The nanobody covered a surface of strands and loops on an LRR domain-containing protein from Cannabaceae, reaching the edge of a helix. Aspartates and glutamates lay across this surface, interspersed with leucines, a tyrosine, a glutamine and a lysine.

Target sequence: MLHIGGQIPTFTRLTDEPLKHIKYLPNSTYIHLYQAYDGEQQHFEEDGFQTLKELLLGKLDGLKVVKIDRGALQLLEEFEVEDCLLMQEIPSNIEQLPSLKSLQIKDMPREFMAGLQPNTGSNYSKIKHITSVAIQ

Starting nanobody: EVQLVESGGGLVQAGGSLRLSCAASGFDFSYNRMTWYRQAPGKEREWVAAITSSGRTKYADSVKGRFTISRDNSKNTVYLQMNSLKPEDTAVYYCNVRLPNDSYELEDYWGQGTQVTVSS

The predicted pose of the binder on its target:
């Protein structure tokens, strides 16, 4: 169990050492990761990350898939993904996140963006219910 | 501080080849993705190809199969081998790196560019 601070919301910024140490962050309220991971998958395990409200994934050059198990991220309010070169689609279970209010998508690959198009995107139905979606 | 210097552009006939180079300094080259962009007259700058620190590559559909991006970390240099050139490839080619600042906000750095002209 990783704990930083007390009554104040905490966040952890990882260097390039990685998401493989994310198990040390299960009580975090905010996780911002920039250029810190070389692995292909980030896995939010079943019933995990119950305090997390904000997740930002930026410039993770190896990342292809974010896997969200049942019951994970129950309090997540904001998800941002920026400039992940190899990530081709939004997490398949994102529509099941009960608290998600804001989705920010910045500089993602064209394939990723194509999946979110209202007319042709295979993943559009997964985000159409989210209150605030910004795509840049 | 950050410097990117492109070279290797020129005039070539359709079907020809060129190899672009970008010499980099002022940042940790071996840990950073390097990217090529291009800009034709009157058009917006467009993404062409990228190579990660571990050597994984990605290409725009318009150049896939014809262009090859590579890097030499010992020389802090990224290359773009351009084969089967078409008049549509005529543009100024830019080397790019995107670096986090102290607040982990991403900033783009560009070279001066090198002109590639493909004649029919």
């Amino acid at each position: 169990m990783l704990h930083i601070g007390g009554q104040i919301p905490t966040f952890t910024r990882l260097t390039d050492e990685p998401l493989k140490h994310i198990k040390y962050l299960p009580n975090s309220t905010y996780i911002h990761l920039y250029q810190a991971y070389d692995g292909e998958q980030q896995h939010f395990e079943e019933d995990g990350f119950q305090t997390l409200k904000e997740l930002l994934l930026g410039k993770l050059d190896g990342l292809k898939v974010v896997k969200i198990d049942r019951g994970a991220l129950q309090l997540l309010e904001e998800f941002e993904v920026e400039d992940c070169l190899l990530m081709q689609e939004i997490p398949s279970n994102i529509e099941q996140l009960p608290s998600l209010k804001s989705l920010q998508i910045k500089d993602m690959p064209r394939e990723f963006m194509a999946g979110l198009q209202p007319n042709t995107g295979s993943n559009y139905s997964k985000i159409k219910h989210i209150t605030s979606v910004a795509i840049q | 501080e950050v410097q990117l210097v492109e070279s290797g552009g020129g005039l070539v006939q359709a079907g020809g080849s060129l190899r672009l180079s970008c010499a980099a300094s002022g940042f940790d080259f071996s840990y950073n993705r390097m990217t090529w962009y291009r800009q034709a007259p009157g058009k917006e700058r467009e993404w062409v190809a990228a190579i990660t620190s571990s050597g994984r590559t990605k290409y725009a559909d318009s150049v896939k199969g014809r262009f090859t991006i590579s890097r030499d970390n010992s020389k802090n240099t990224v290359y773009l081998q351009m084969n089967s050139l078409k008049p549509e490839d005529t543009a100024v080619y830019y080397c790019n790196v995107r670096l986090p600042n102290d607040s982990y906000e991403l900033e783009d750095y560009w070279g001066q560019g090198t002109q590639v002209t493909v004649s029919s």

Nothing was measured at the bench: all structures and effects on binding were computed. Each trial mutated the baseline, meaning the best design so far, beginning with the starting nanobody. Residues are numbered sequentially along each chain, not by an antibody scheme.

## Trial 1: Position 100

Under Pro100→Phe, predicted affinity for the target fell sharply. The CDR3 proline had only grazed target Gln35, and the variant could not be placed reliably on the target. So marginal a contact did not explain the loss, and the proline was retained.

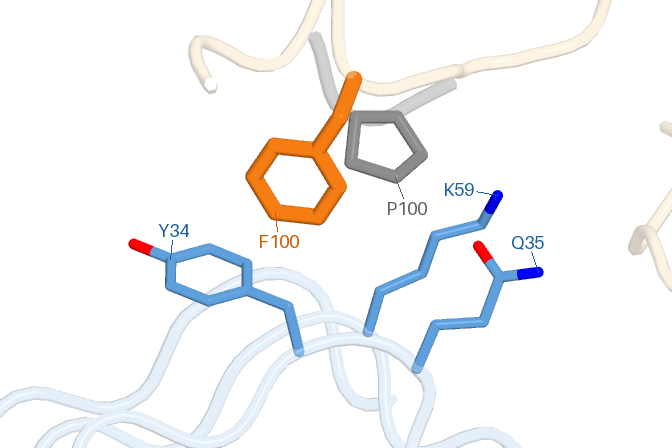
Pro100→Phe overlaid on the baseline pose, with the old side chain gray, the new one orange, and target Tyr34, Gln35 and Lys59 blue. These views use one predicted model apiece and draw its polar contacts as dashes; the discussion ignores those that don't recur across predictions.

## Trial 2: Positions 98, 103 and 106

For Arg98→Tyr/Ser103→Arg/Leu106→Ala, the prediction was binding far weaker than the baseline's. In CDR3, Arg98 had formed salt bridges with target Asp83 and Asp107, Leu106 had rested against target Tyr34, Lys59, Glu82 and Asp83, and Ser103 had lacked a stable partner. No dependable binding mode emerged. The loss of charge pairing was a plausible cause, but the three mutations could not be separated.

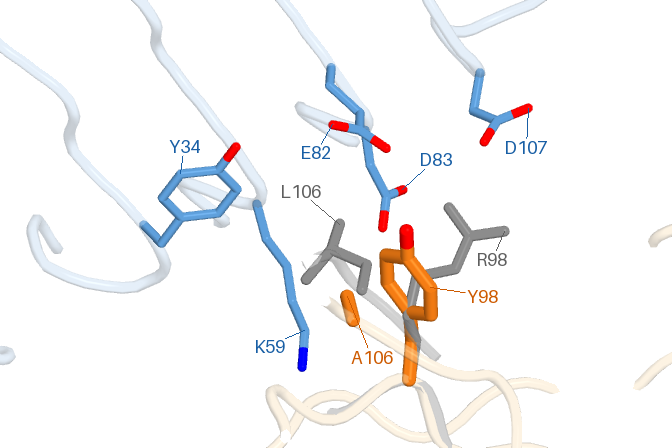
Arg98→Tyr/Leu106→Ala overlaid on the baseline pose, with target Tyr34, Lys59, Glu82, Asp83 and Asp107.

## Trial 3: Positions 102, 103 and 106

The Asp102→Ser/Ser103→Gly/Leu106→Ser change seemed to do little to modelled binding and was not kept. CDR3 positions 102 and 103 made no lasting contact before or after. Ser106 traded the leucine's packing for a hydrogen bond to target Tyr34, while binder Tyr104 gained one to target His3. These polar contacts may have offset the lost packing.

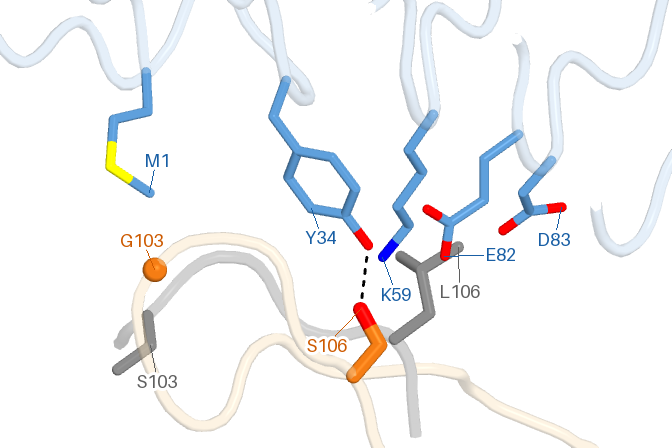
Ser103→Gly/Leu106→Ser, with target Met1, Tyr34, Lys59, Glu82 and Asp83.

## Trial 4: Positions 31, 99 and 100

Tyr31→His/Leu99→Ser/Pro100→Leu was predicted to be a major setback. Tyr31 in CDR1 had hydrogen-bonded through its backbone to target Gln35, while Leu99 and Pro100 in CDR3 had brushed target Lys59 and Gln35, respectively. The variant's placement was uncertain, and these modest contacts singled out no cause.

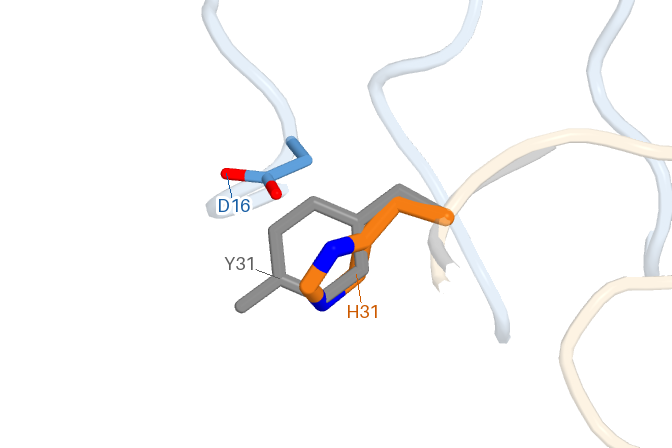
Tyr31→His overlaid on the baseline pose, with target Asp16.

## Trial 5: Position 56

The Arg56→Ile variant was computed to bind better and became the baseline. The CDR2 arginine had formed a salt bridge with target Glu40, hydrogen-bonded to the backbone of target Gly62 and leaned on target Leu86. Isoleucine kept only the leucine contact, and binder Tyr104 lost its packing against target Tyr34. A compact hydrophobic side chain may have suited the leucine better, since exposed salt bridges often barely repay the cost of shedding water.

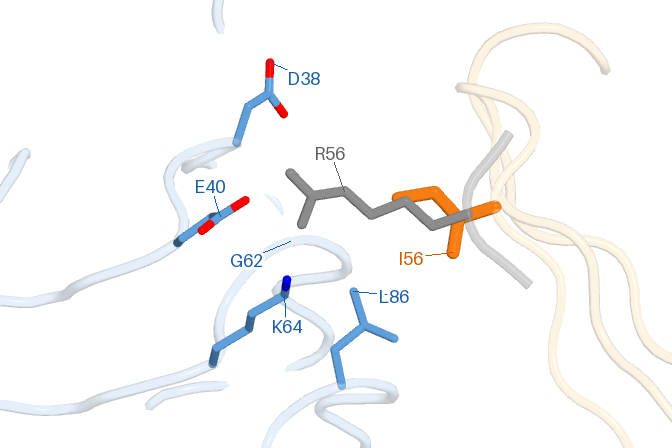
Arg56→Ile, with target Glu40, Gly62 and Leu86.

## Trial 6: Position 98

Under Arg98→Tyr alone, expected affinity dropped steeply. Besides bridging target Asp83 and Asp107, this CDR3 arginine had made a backbone hydrogen bond to target Lys59. The variant had no credible pose, probably because a neutral ring could not pair with two carboxylates. This mutation might therefore have sufficed to cause the loss in trial 2.

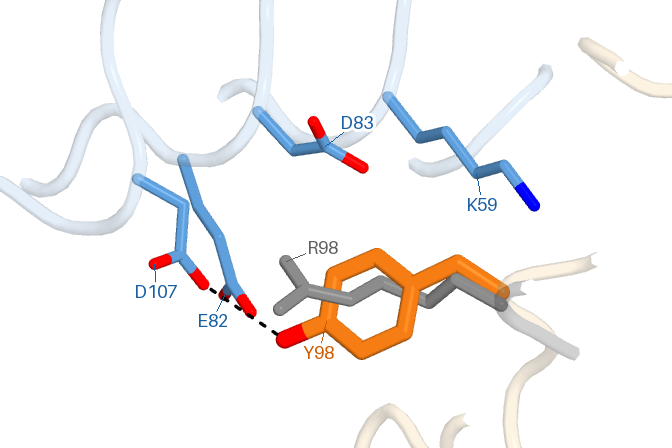
Arg98→Tyr, with target Lys59, Glu82, Asp83 and Asp107.

## Trial 7: Position 52

For Thr52→Gly, modelled binding was greatly weakened relative to the baseline. The CDR2 threonine had sat against target Asp61, and without it the complex was poorly defined. Glycine removed the side chain and may also have loosened the loop.

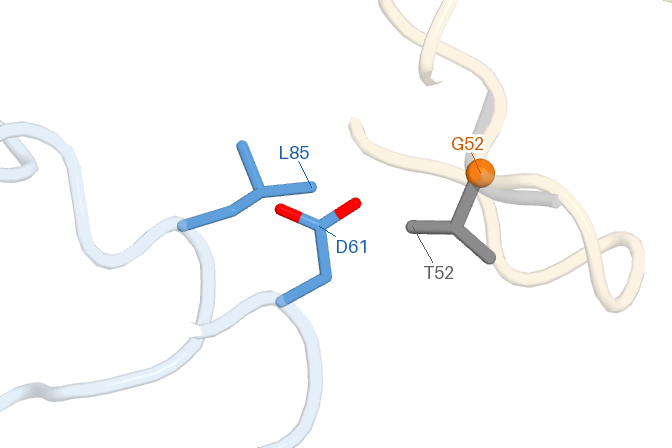
Thr52→Gly overlaid on the baseline pose, with target Asp61 and Leu85.

## Trial 8: Position 104

The Tyr104→Phe change seemed to leave predicted binding about where it was. In the baseline this CDR3 tyrosine had no persistent contact, whereas phenylalanine lay against target Met1, His3 and Tyr34 and made a backbone hydrogen bond to the last. The added contacts brought no evident benefit, so tyrosine stayed.

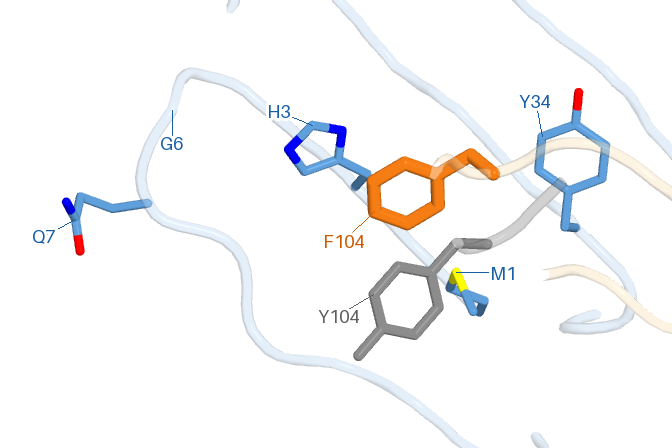
Tyr104→Phe, with target Met1, His3 and Tyr34.

## Trial 9: Position 54

Ser54→Lys was a predicted improvement and joined Ile56 in the baseline. The CDR2 serine had held no steady contact, but the longer lysine reached target Asp38 and packed against it. Opposite charges may have helped, although no salt bridge appeared. Binder Tyr31 also gained contact with target Arg13, and binder Tyr104 packed against and hydrogen-bonded to target His3, so the benefit need not have been local.

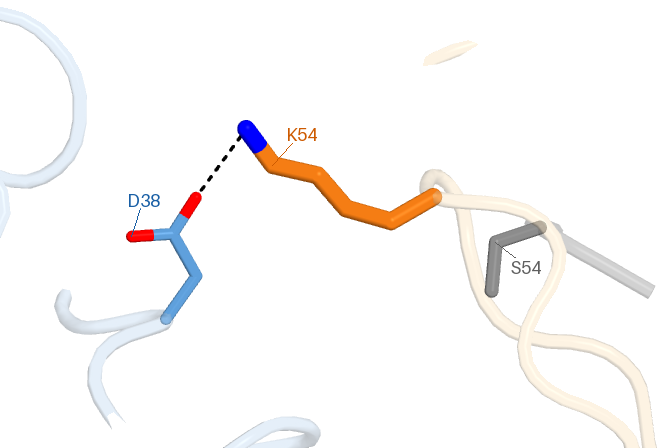
Ser54→Lys, with target Asp38.

## Trial 10: Position 33

Set against the baseline, the Arg33→Asp variant was predicted to bind far worse. The CDR1 arginine had formed salt bridges with target Asp61 and Asp83, hydrogen-bonded to the latter's backbone, and touched target Lys59 and Leu85. No convincing complex was found. Reversing the charge presumably turned attraction to both aspartates into repulsion.

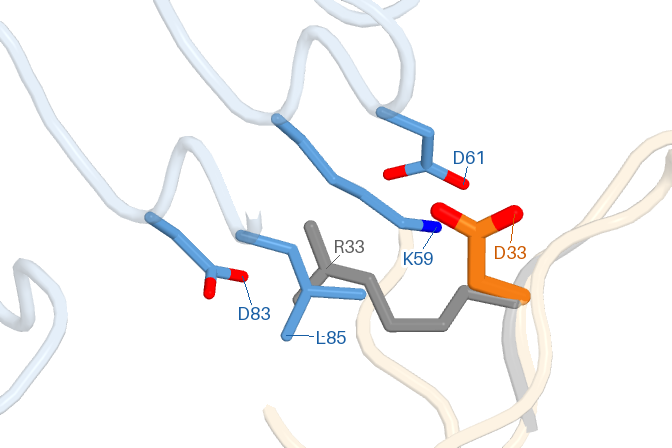
Arg33→Asp overlaid on the baseline pose, with target Lys59, Asp61, Asp83 and Leu85.

## Trial 11: Positions 100, 104 and 107

Under Pro100→Phe/Tyr104→Glu/Glu107→Val, computed affinity rose, and all three CDR3 mutations were carried forward. Where proline had met target Gln35, Phe100 lay against target Tyr34 and Lys59, whose ring and aliphatic stem are natural partners for an aromatic group. Glu104 preserved the tyrosine's hydrogen bond to target His3 and its packing with target His3 and Tyr34, while exchanging target His32 for Met1. Binder position 107 remained without a stable partner, and binder Leu106 gained contact with target Asp83.

No single mutation could take the credit. Pro100→Phe alone had fared badly in trial 1, so its effect apparently depended on its companions or on the intervening CDR2 mutations.

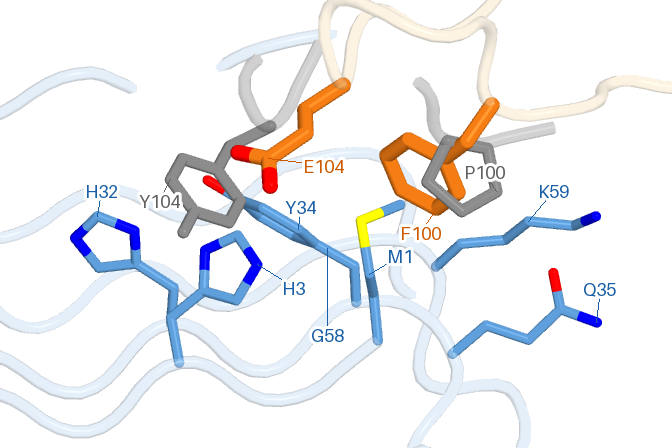
Pro100→Phe/Tyr104→Glu, with target Met1, His3, His32, Tyr34, Gln35 and Lys59.

## Trial 12: Position 32

For Asn32→Lys, the prediction was much weaker binding than the baseline's. The CDR1 asparagine had hydrogen-bonded to target Gln35 and Lys59, and the variant could not be positioned with confidence. Lysine was probably too long to reproduce those bonds and would have brought a like charge toward target Lys59.

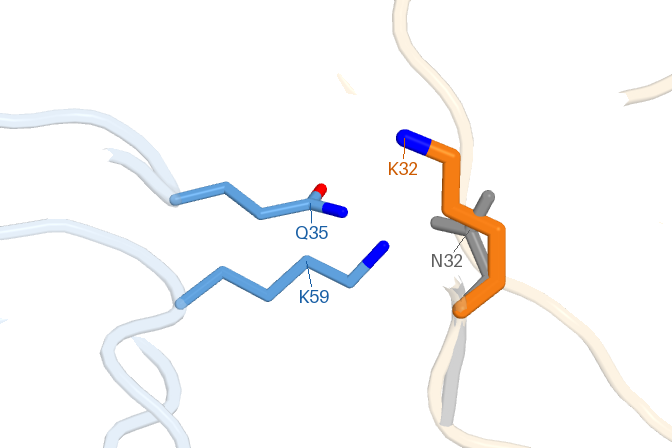
Asn32→Lys overlaid on the baseline pose, with target Gln35 and Lys59.

## Trial 13: Positions 33, 98 and 100

The Arg33→Gly/Arg98→Ile/Phe100→Leu change seemed to hurt modelled binding severely. It removed both arginines that had engaged target Asp61, Asp83 and Asp107, along with the ring beside target Tyr34 and Lys59, and left no trustworthy pose. The result agreed with trials 6 and 10, although each mutation's share was unknown.

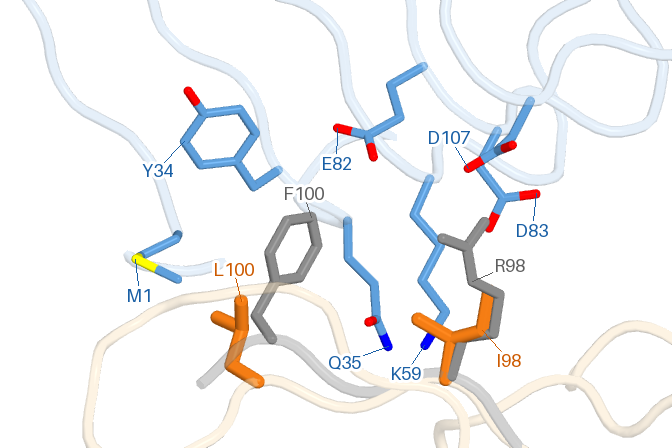
Arg98→Ile/Phe100→Leu overlaid on the baseline pose, with target Tyr34, Lys59, Asp83 and Asp107.

## Trial 14: Position 52

Thr52→Ser was predicted to be a setback, though a smaller one than glycine. Serine still touched target Asp61, so the contacts alone did not explain the decline. The order of threonine, serine and glycine suggested that the branched side chain improved the fit or steadied CDR2.

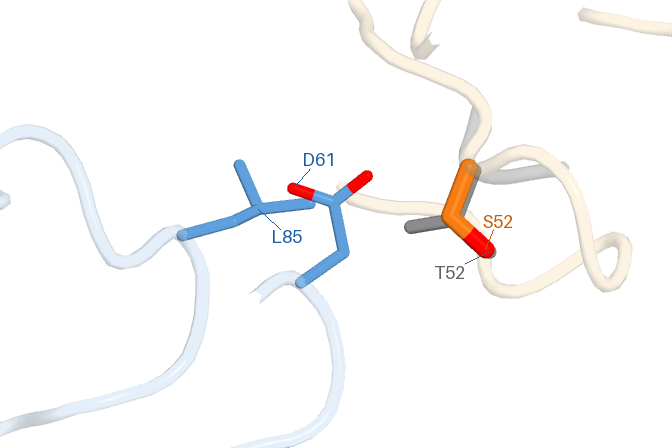
Thr52→Ser, with target Asp61 and Leu85.

## Trial 15: Position 58

Compared with the baseline, the Lys58→Thr variant was computed to bind much worse. This CDR2 position still packed against target Leu85 but lost a hydrogen bond to that residue's backbone and a salt bridge to target Glu111. Binder Ala50 also parted from target Leu85, and binder Leu106 from target Asp83. Threonine probably lacked the necessary reach and charge.

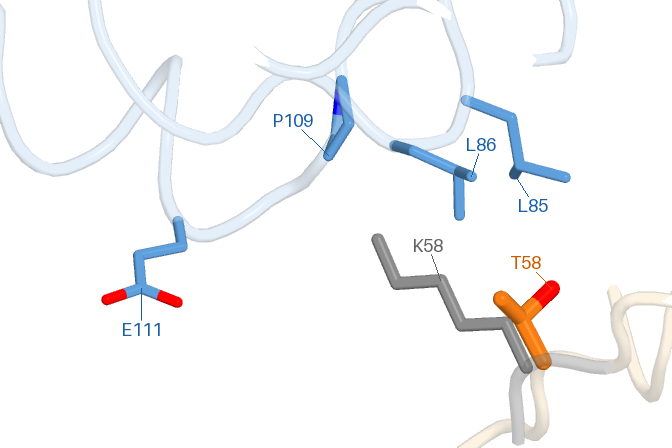
Lys58→Thr, with target Leu85, Leu86, Pro109 and Glu111.

## Trial 16: Position 105

Under Glu105→Thr, predicted affinity held roughly steady. Neither side chain at this CDR3 position engaged the target consistently, which probably explained the indifference. The baseline kept its glutamate.

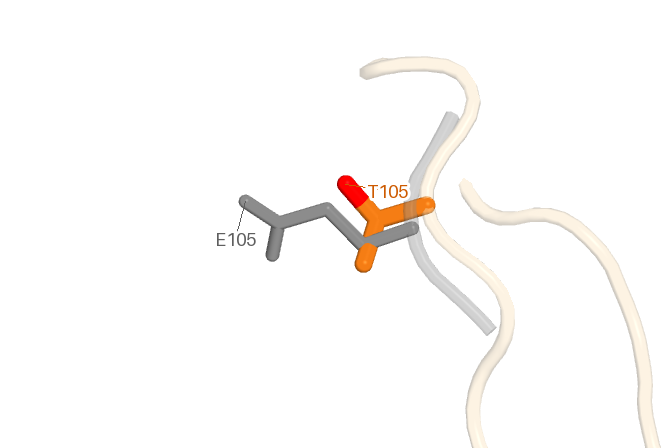
Glu105→Thr, with no target residue near enough to be drawn.

## The resulting design

The best design overall carried Ser54→Lys/Arg56→Ile/Pro100→Phe/Tyr104→Glu/Glu107→Val. It was predicted to bind far better than the starting nanobody, with moderate confidence in the modelled interface.

Final sequence: EVQLVESGGGLVQAGGSLRLSCAASGFDFSYNRMTWYRQAPGKEREWVAAITSKGITKYADSVKGRFTISRDNSKNTVYLQMNSLKPEDTAVYYCNVRLFNDSEELVDYWGQGTQVTVSS

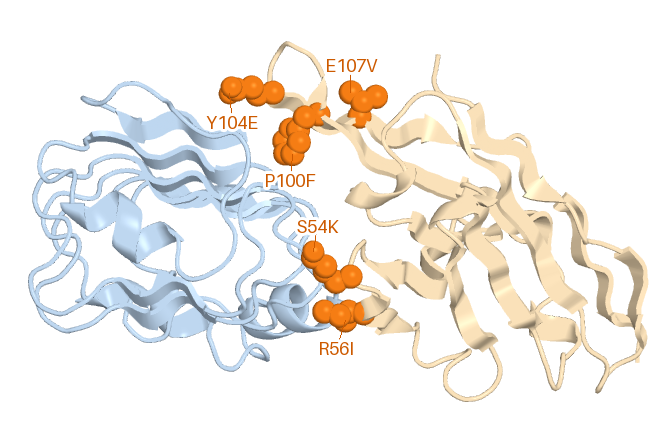
The final complex, with the target pale blue, the binder pale orange and side chains that differ from the start as orange spheres.

## What the target wanted

The predictions favored long, positive side chains facing the target's carboxylates: binder Arg33 at target Asp61 and Asp83, binder Arg98 at target Asp83 and Asp107, and binder Lys58 at target Glu111. They also favored a short hydrogen-bonding amide at binder position 32, a branched threonine at 52 and a hydrophobic isoleucine at 56, beside target Leu86.

Binder Lys54 was favored for less certain reasons, since in the final model it lay near the like charge of target Arg13 and no longer packed against target Asp38. Binder Phe100 was favored only in a design that also carried Glu104, Val107 and the two CDR2 mutations. Binder positions 102 to 106 tolerated several substitutions.

The changes to avoid, by these predictions, were removing or reversing the binder's positive charges at 33, 58 and 98, placing lysine at 32, and trimming the side chain at 52.